Researcher: How does a small protein hold on to a site made of a strand edge, whose backbone needs hydrogen-bond partners, and a largely nonpolar helix face bordered by charges? The target is TrmH, a tRNA (guanosine(18)-2'-O)-methyltransferase from Enterobacteriaceae, and the binder has 63 residues.

Target sequence: GKVKTHRTIGDAVAHLKGQGMQILATHLSDNAVDFREIDYTRPTCILMGQEKTGITQEALALADRDIIIPMIGMVQSLNVSVASALILYEAQRQRQNAGMYLRENSMLPEAEQQRLLFEGGYPVLAKVAKRKGLPYPHVNQQGEIEADADWWATMQAAG

Starting binder: PPPLFAVRFDGYVVVLPSREDVEELKRILGVELEVREIRDLSEIPEEFMKDGDIRIIFRSRRR

Co-folded model of the target and the binder:
């Protein structure tokens, strides 16, 4: 192994896991869960890559759970900053709901998270919605948009 | 190897592969971030770890 080469991702992950941190990897697998199902009030480390070659096989083997960001489709073209923001907004939302802040956070995490999910998962629809002045619909936990018939009629109208 | 960037936000630590990723994250969140250039994960500042949680995020640089 590479345990003695230090500063590898595998060495770092093993160290953090030994400190009681849950280790998650953004990776498409049969057991992957939506990133919003994770309890972010616990100490957490998230390993990201756009492909398996972006995360070492050592680090993937050490992960406790695989997670996905469903609107971006298996994280194939995942922008790391957008993915980080989505996860951080969810973590902040959970920690605020758990009373881990002395005062209300001034960010509006759910609204910003929904915007990033819709724009990232449905960029063509987002472009048209912006042009036509339509509100962005809610993106559910399966990555599907929830829009009523009037929204779809406007979206599909010529012009 | 190219440097990494440890970023602290709200008790979490994010490790990003480039300064461009850090600047983009700052723009998305609309807040100031504490940022440290590091050579590897062992160089994450102790003060980042004292606030509790550690989150480490790696990305391939499109190789």
């Amino acid at each position: 192994g590479k345990v003695k080469t230090h500063r590898t991702i595998g060495d770092a992950v093993a160290h953090l896991k030994g400190q009681g941190m849950q280790i998650l990897a953004t990776h498409l697998s049969d057991n992957a869960v939506d990133f919003r199902e994770i309890d972010y009030t616990r100490p957490t480390c998230i390993l990201m890559g756009q492909e398996k070659t972006g995360i070492t096989q050592e680090a993937l083997a050490l992960a406790d759970r695989d997670i996905i960001i469903p609107m971006i489709g298996m994280v194939q073209s995942l922008n790391v900053s957008v993915a980080s923001a989505l996860i951080l907004y969810e973590a902040q939302r959970q920690r605020q709901n758990a009373g881990m802040y002395l005062r209300e956070n001034s960010m509006l995490p759910e609204a910003e998270q929904q915007r990033l999910l819709f724009e990232g998962g449905y960029p063509v629809l987002a472009k048209v919605a912006k042009r036509k002045g339509l509100p962005y619909p809610h993106v559910n936990q399966q990555g599907e948009i929830e829009a009523d018939a009037d929204w779809w009629a406007t979206m599909q109208a010529a012009g | 190897p190219p440097p990494l960037f440890a970023v602290r936000f709200d008790g979490y630590v994010v490790v990003l592969p480039s300064r461009e990723d850090v600047e983009e994250l700052k723009r998305i969140l609309g807040v100031e971030l504490e940022v440290r250039e590091i050579r590897d994960l062992s160089e994450i500042p102790e003060e980042f770890m004292k606030d509790g949680d550690i989150r480490i995020i790696f990305r391939s640089r499109r190789r």

Modeller: Every structure and change in binding here comes from computation, not measurement. The starting binder pairs its fourth strand with the target's strand at Thr44 and Ile46, while its first helix lies against the target's Val80 to Tyr89.

Researcher: The binder's Arg55, in that fourth strand, pairs with the backbone of the target's Thr44 and touches its Cys45. Would binding be better or worse after Arg55Met?

Modeller: Better, by prediction, so this variant becomes the running best. The binder shifts, and Met55 meets the target's Leu16, Met21 and Cys45 while pairing with both Thr44 and Ile46. A flexible, uncharged chain probably suits this greasy patch better than arginine does.

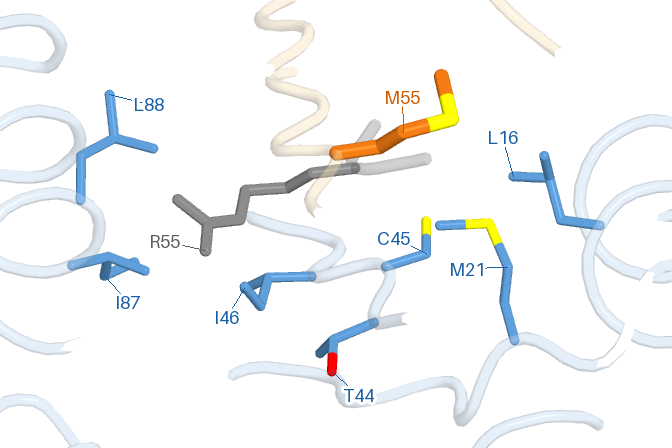
Arg55Met near the target's Leu16, Met21 and Cys45, with the old side chain gray, the new one orange and target residues blue. These views use one predicted model apiece and draw its polar contacts as dashes; the description keeps to bonds found in a majority of the models.

Researcher: Tyr12, in the binder's second strand, now rests on the target's Leu88. Does Tyr12Glu reduce affinity?

Modeller: Yes, predicted affinity falls sharply. Glu12 still touches the target's Leu88, and adds a salt bridge to Arg95 and a hydrogen bond to Tyr101. In this setting, those apparently don't make up for the ring.

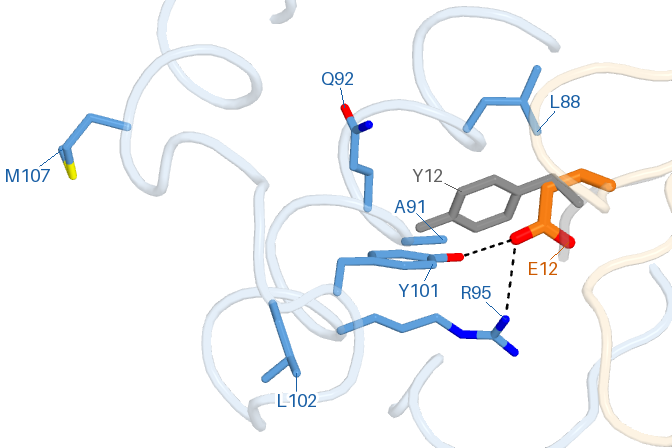
Tyr12Glu with the target's Leu88, Arg95 and Tyr101.

Researcher: Take Tyr12Glu together with Phe58Tyr. Phe58, in the fourth strand, lies against the target's Met48 and Val80. Does the pair help, hurt or do neither?

Modeller: It hurts the prediction badly. Glu12 again bridges to the target's Arg95, and Tyr58 moves over to its Ile9 and Leu47. Tyr12Glu does poorly alone, so the added hydroxyl's share is unclear.

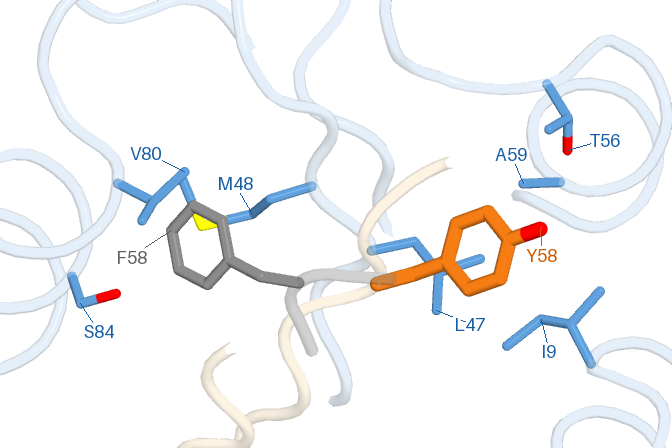
Phe58Tyr among the target's Ile9, Leu47, Met48 and Val80.

Researcher: Met49, in a binder loop, touches the target's Leu16. With Met49His, would the complex be more or less stable?

Modeller: Less stable, as modelled. His49 finds no lasting partner, and the binder's Leu41 leaves the target's Ile9. A shorter, polar ring is probably a poor substitute for methionine against leucine.

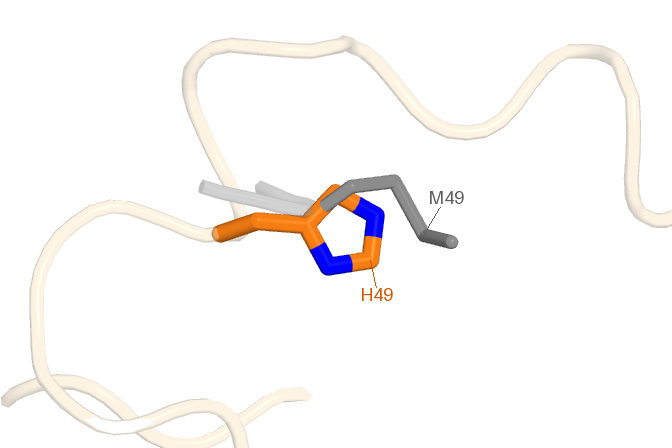
Met49His, with the old binder laid onto the new pose and no target residue near enough to draw.

Researcher: Assume Asp40Trp and Ile54Gln go in. The binder's loop residue Asp40 grazes the target's His6, and Ile54, in the fourth strand, contacts the target's Tyr40, Ala91 and Arg95. Is binding predicted to drop?

Modeller: Yes, steeply. No reliable placement of the binder emerges, so there are no new contacts to read. An amide in a mostly nonpolar recess could be costly, but so could the bulky tryptophan.

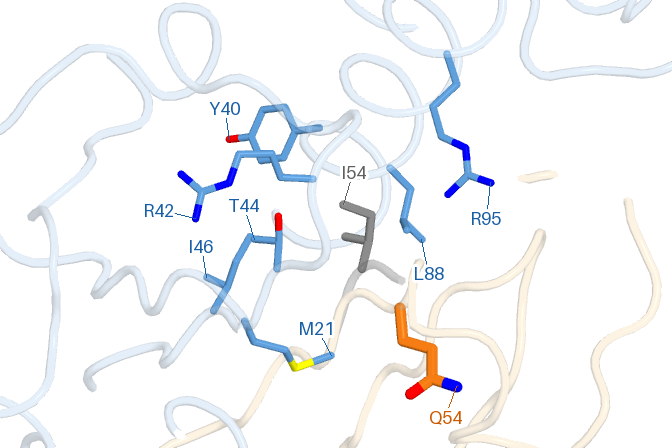
Ile54Gln near the target's Tyr40, Ile46, Leu88 and Arg95.

Researcher: The binder's helix residue Leu25 sits on the target's Ser81 and Ala85, and its loop residue Arg61 skims the target's Glu51. Does Leu25Phe with Arg61Gly reduce binding?

Modeller: Yes, predicted binding falls. Phe25 additionally reaches the target's Ser84 and Leu88, but the binder's Leu29 loses the target's Ala85 and Tyr89, and Gly61 holds nothing. The ring may crowd its neighbour out, though either edit could be responsible.

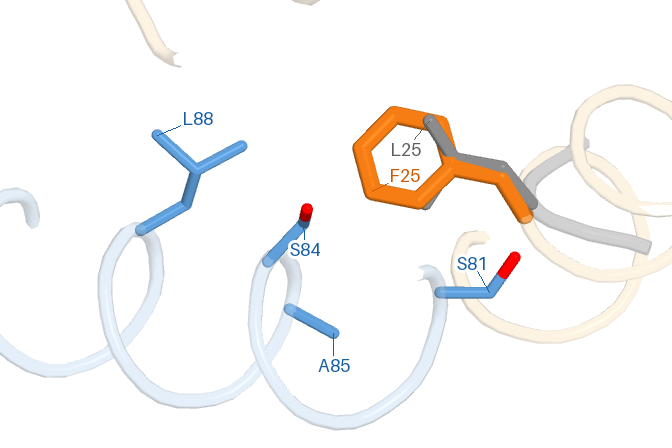
Leu25Phe against the target's Ser81, Ser84, Ala85 and Leu88.

Researcher: What about Tyr12Glu with Gly52Val? Tyr12 rests on the target's Leu88, and Gly52, in the loop before the fourth strand, brushes the target's Met21. Better or worse?

Modeller: Better in the prediction, and this is the new running best. Glu12 keeps the target's Leu88, while Val52 only grazes its Met21 and Pro43. Nearby, the binder's Asp53 gains the target's Arg95, and Ile54 trades that arginine for Leu88. Since Tyr12Glu alone fares badly, Val52 makes the difference here, perhaps by restricting a flexible loop.

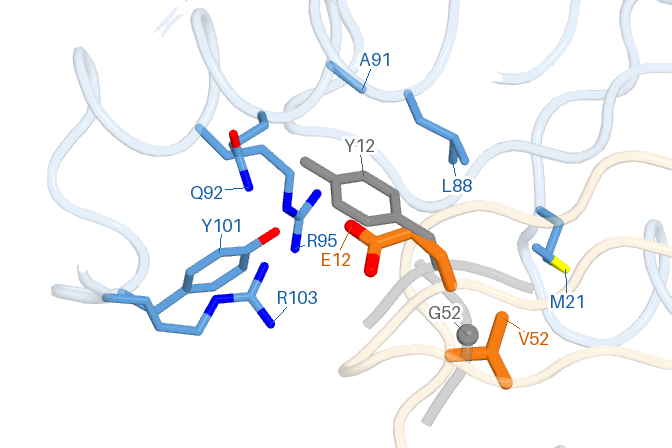
Tyr12Glu and Gly52Val with the target's Met21, Leu88 and Arg95.

Researcher: The binder's Phe58 still contacts the target's Met48 and Val80. Does Phe58Leu reduce affinity?

Modeller: Yes, computed affinity drops. Leu58 keeps both partners, but the binder's Pro17 loses the target's Val80. Leucine may fill this space less completely than phenylalanine.

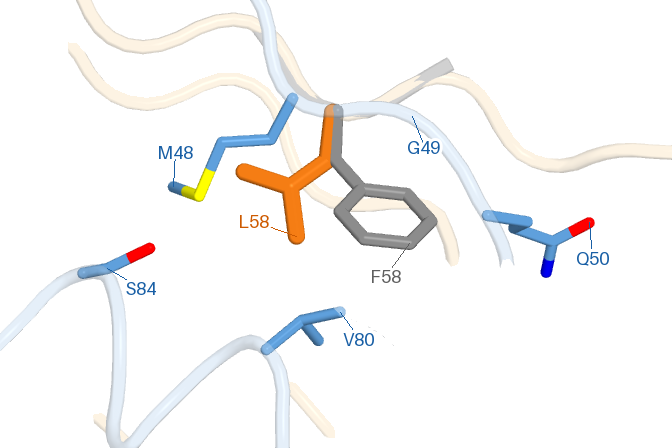
Phe58Leu beside the target's Met48 and Val80.

Researcher: Rate Leu29Ile with Asp40Arg. Leu29, in the binder's helix, touches the target's Ala85 and Tyr89, and Asp40 lies lightly against the target's His6.

Modeller: Neutral, by prediction, so the running best stays. Ile29 only just reaches the target's Ala85, and Arg40 has no steady partner. Both positions seem to have some latitude, even for a charge reversal at 40.

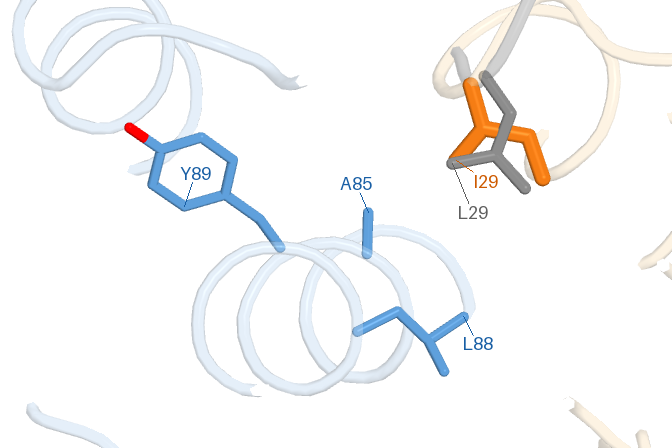
Leu29Ile near the target's Ala85, Leu88 and Tyr89.

Researcher: Two binder loop residues: Leu41 touches the target's Ala12, while Asp53 pairs with the backbone of the target's Thr44 and forms a salt bridge with its Arg95. Would Leu41Asp with Asp53Leu make the complex more or less stable?

Modeller: Much less stable, the prediction says. The binder shifts, Asp41 makes only glancing contact, and Leu53 meets the target's Thr44, Ile46 and Leu88. Both the salt bridge and that backbone pairing disappear, a plausible cause, though the edits come together.

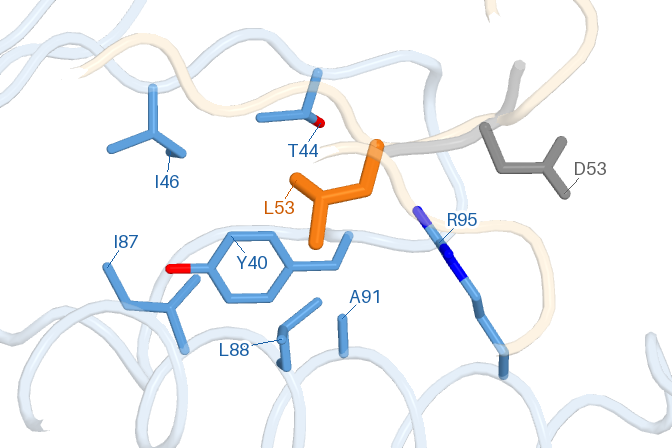
Asp53Leu among the target's Thr44, Ile46, Leu88 and Arg95.

Researcher: Suppose Leu16Val and Ile28Val go in. The binder's Leu16, in its second strand, grazes the target's Val80 and Ser84, and Ile28, in its helix, sits on the target's Ser81 and Val82. Is binding expected to drop?

Modeller: No, it is predicted to stay level. Val16 settles against the target's Val80, and Val28 against its Ser81 and Leu116. The binder's Asp21 and Glu24 lose hydrogen bonds, which the repacking may offset.

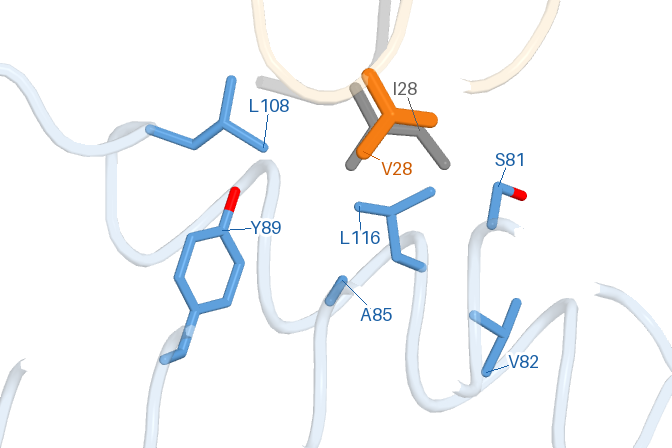
Ile28Val with the target's Ser81, Val82 and Leu116.

Researcher: Glu12 touches the target's Leu88, and Ile56, in the fourth strand, nestles among the target's Ile46, Met48, Ser84, Ile87 and Leu88. Does Glu12Ala with Ile56Phe reduce binding?

Modeller: Yes, modelled binding weakens. Ala12 hardly reaches the target's Leu88, Phe56 loses its Met48, and the binder's Ile54 slips off the target's Tyr40 and Leu88. The pocket may be too snug for a ring, or alanine may be too short.

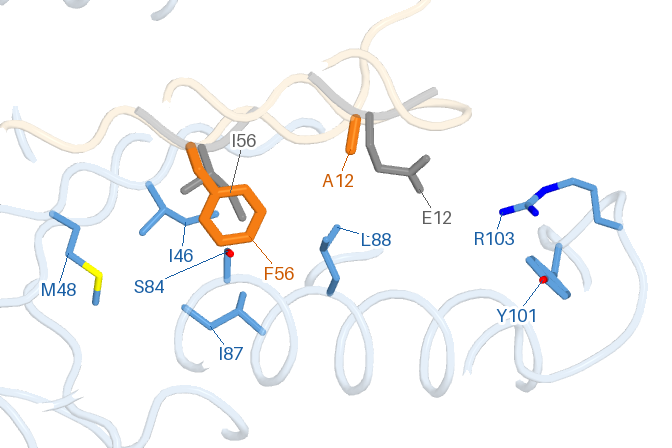
Ile56Phe and Glu12Ala with the target's Ile46, Met48, Ile87 and Leu88.

Researcher: Glu24, in the binder's helix, hydrogen-bonds to the target's Asn79 and touches its Ser81, and Leu41 contacts the target's Ala12. Better or worse after Glu24Leu with Leu41Asp?

Modeller: Neither, predicted binding is similar. Leu24 keeps the target's Ser81, the binder's Asp21 takes over the bond to Asn79, and Asp41 touches the target's Ile9. That Asp41 is tolerated here points toward Asp53Leu as the cause of the earlier large loss.

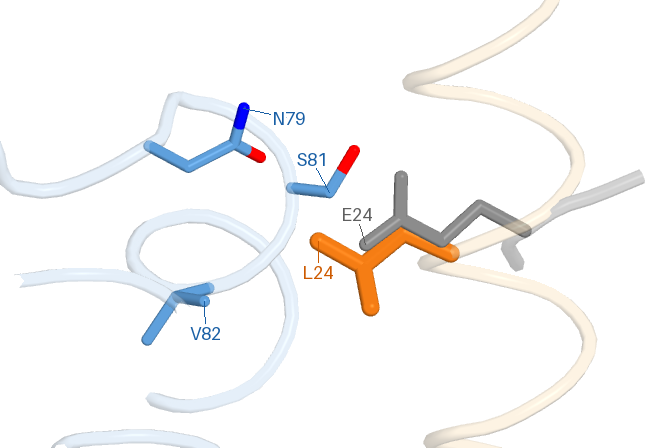
Glu24Leu beside the target's Asn79, Ser81 and Val82.

Researcher: Val7, in the binder's first strand, has no regular target contact. Arg59, just past the fourth strand, touches the target's Ile9 and Thr56 and pairs with the backbone of its Met48. Does Val7Ala with Arg59Leu reduce affinity?

Modeller: No, it raises predicted affinity, and both edits enter the running best. Leu59 keeps the pairing and lies against the target's Ile9 and Ile55, while the binder's Glu12 gains a hydrogen bond to the target's Gln92. Leucine plausibly suits two isoleucines better than arginine does. Ala7 has no steady contact, but could act through the fold.

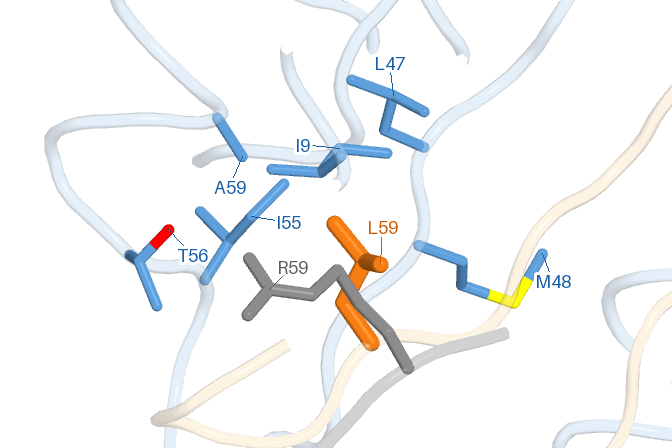
Arg59Leu among the target's Ile9, Met48, Ile55 and Thr56.

Researcher: Phe9, in the binder's first strand, touches the target's Leu88 in the starting design but has no steady partner now. How does Phe9Met rate?

Modeller: Neutral, as computed. Met9 has no steady partner either, so the interface probably has little to gain or lose.

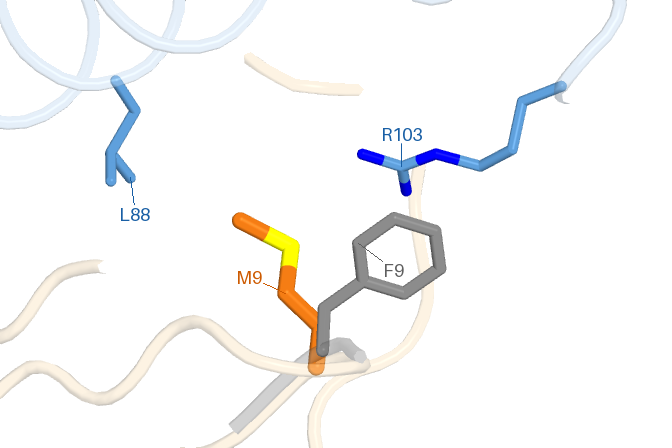
Phe9Met with the target's Leu88 and Arg103.

Researcher: The binder's Ile54 contacts the target's Tyr40, Leu88 and Ala91, and its Arg61 touches the target's Thr53. With Ile54Thr and Arg61Met, is the complex more or less stable?

Modeller: About equally stable, by prediction. Thr54 keeps the target's Leu88 and hydrogen-bonds to its Arg95, and Met61 touches the target's Thr56. The salt bridge to Arg95 passes from the binder's Asp53 to Glu12. Threonine, branched like isoleucine, may trade some nonpolar contact for a polar one.

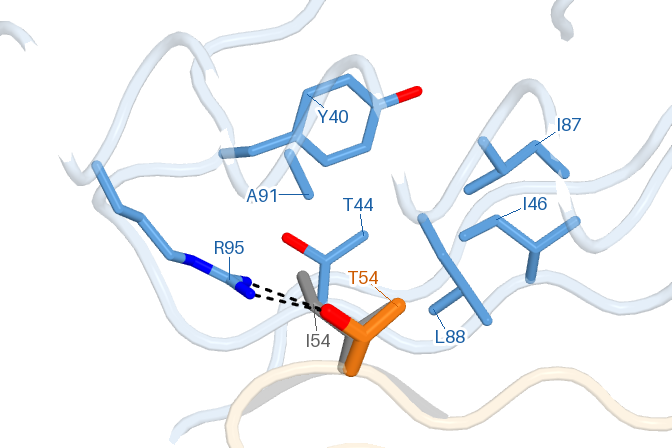
Ile54Thr near the target's Tyr40, Leu88, Ala91 and Arg95.

Researcher: Assume Phe9Leu and Arg61Tyr. Phe9 is clear of the target, and Arg61 lies against the target's Thr53. Is binding predicted to drop?

Modeller: No, it is expected to stay level. Neither new side chain keeps a regular contact, suggesting that the touch on the target's Thr53 matters little.

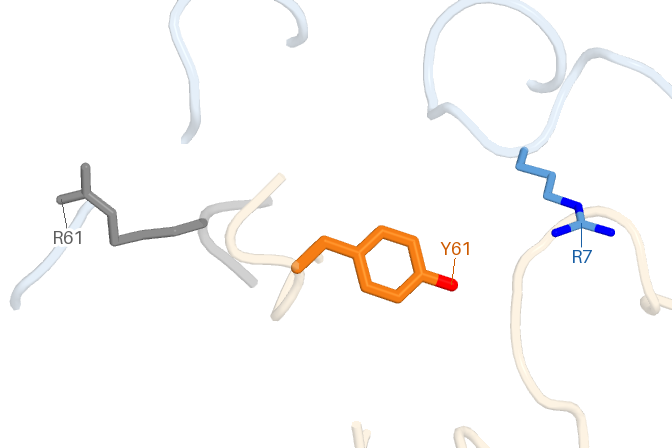
Arg61Tyr near the target's Arg7, with the old binder laid onto the new pose.

Researcher: Pair Phe9Leu with Glu46Asp instead. Glu46, in a binder loop, just brushes the target's Val3. Does that reduce binding?

Modeller: No, predicted binding holds. Neither Leu9 nor Asp46 engages the target steadily, and both positions appear peripheral.

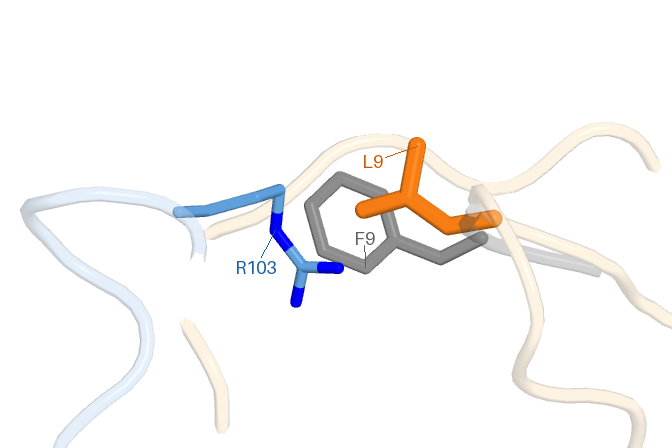
Phe9Leu with the target's Arg103.

Researcher: Which design is best overall?

Modeller: The one carrying Arg55Met, Tyr12Glu, Gly52Val, Val7Ala and Arg59Leu. Its interface is confidently modelled, and it is predicted to bind far better than the starting binder.

Final binder: PPPLFAARFDGEVVVLPSREDVEELKRILGVELEVREIRDLSEIPEEFMKDVDIMIIFLSRRR

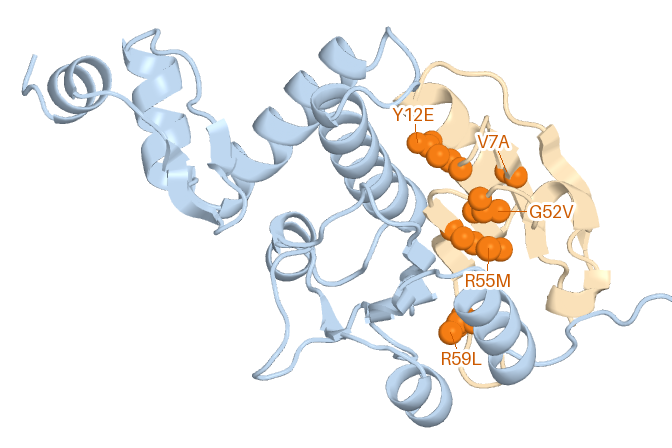
The final complex, with the target pale blue, the binder pale orange and the side chains that differ from the start as orange spheres.

Researcher: So what does this target want from a binder?

Modeller: The predictions favor a largely nonpolar stretch, binder positions 53 to 59, paired with the target's backbone at Thr44, Ile46 and Met48. They favor methionine at 55 and, less certainly, leucine at 59 over arginine. Ile56 fills the pocket between the target's strand and helix, and phenylalanine does better than leucine at 58. Position 54 takes isoleucine and appears to accept threonine. Asp53 supplies a charge beside the target's Arg95, and Met49 covers the target's Leu16. On the binder's helix, aliphatic side chains at 25, 28 and 29 cover the target's Ser81 to Tyr89, while positions 9, 46 and 61 appear forgiving.

The predictions argue against histidine at 49, and against glutamate at 12 without valine at 52. Paired edits also cast suspicion on rings at 25 and 56, glutamine at 54 and leucine at 53. Overall, they favor well-fitted nonpolar side chains along the paired strand, with charges kept at its rim.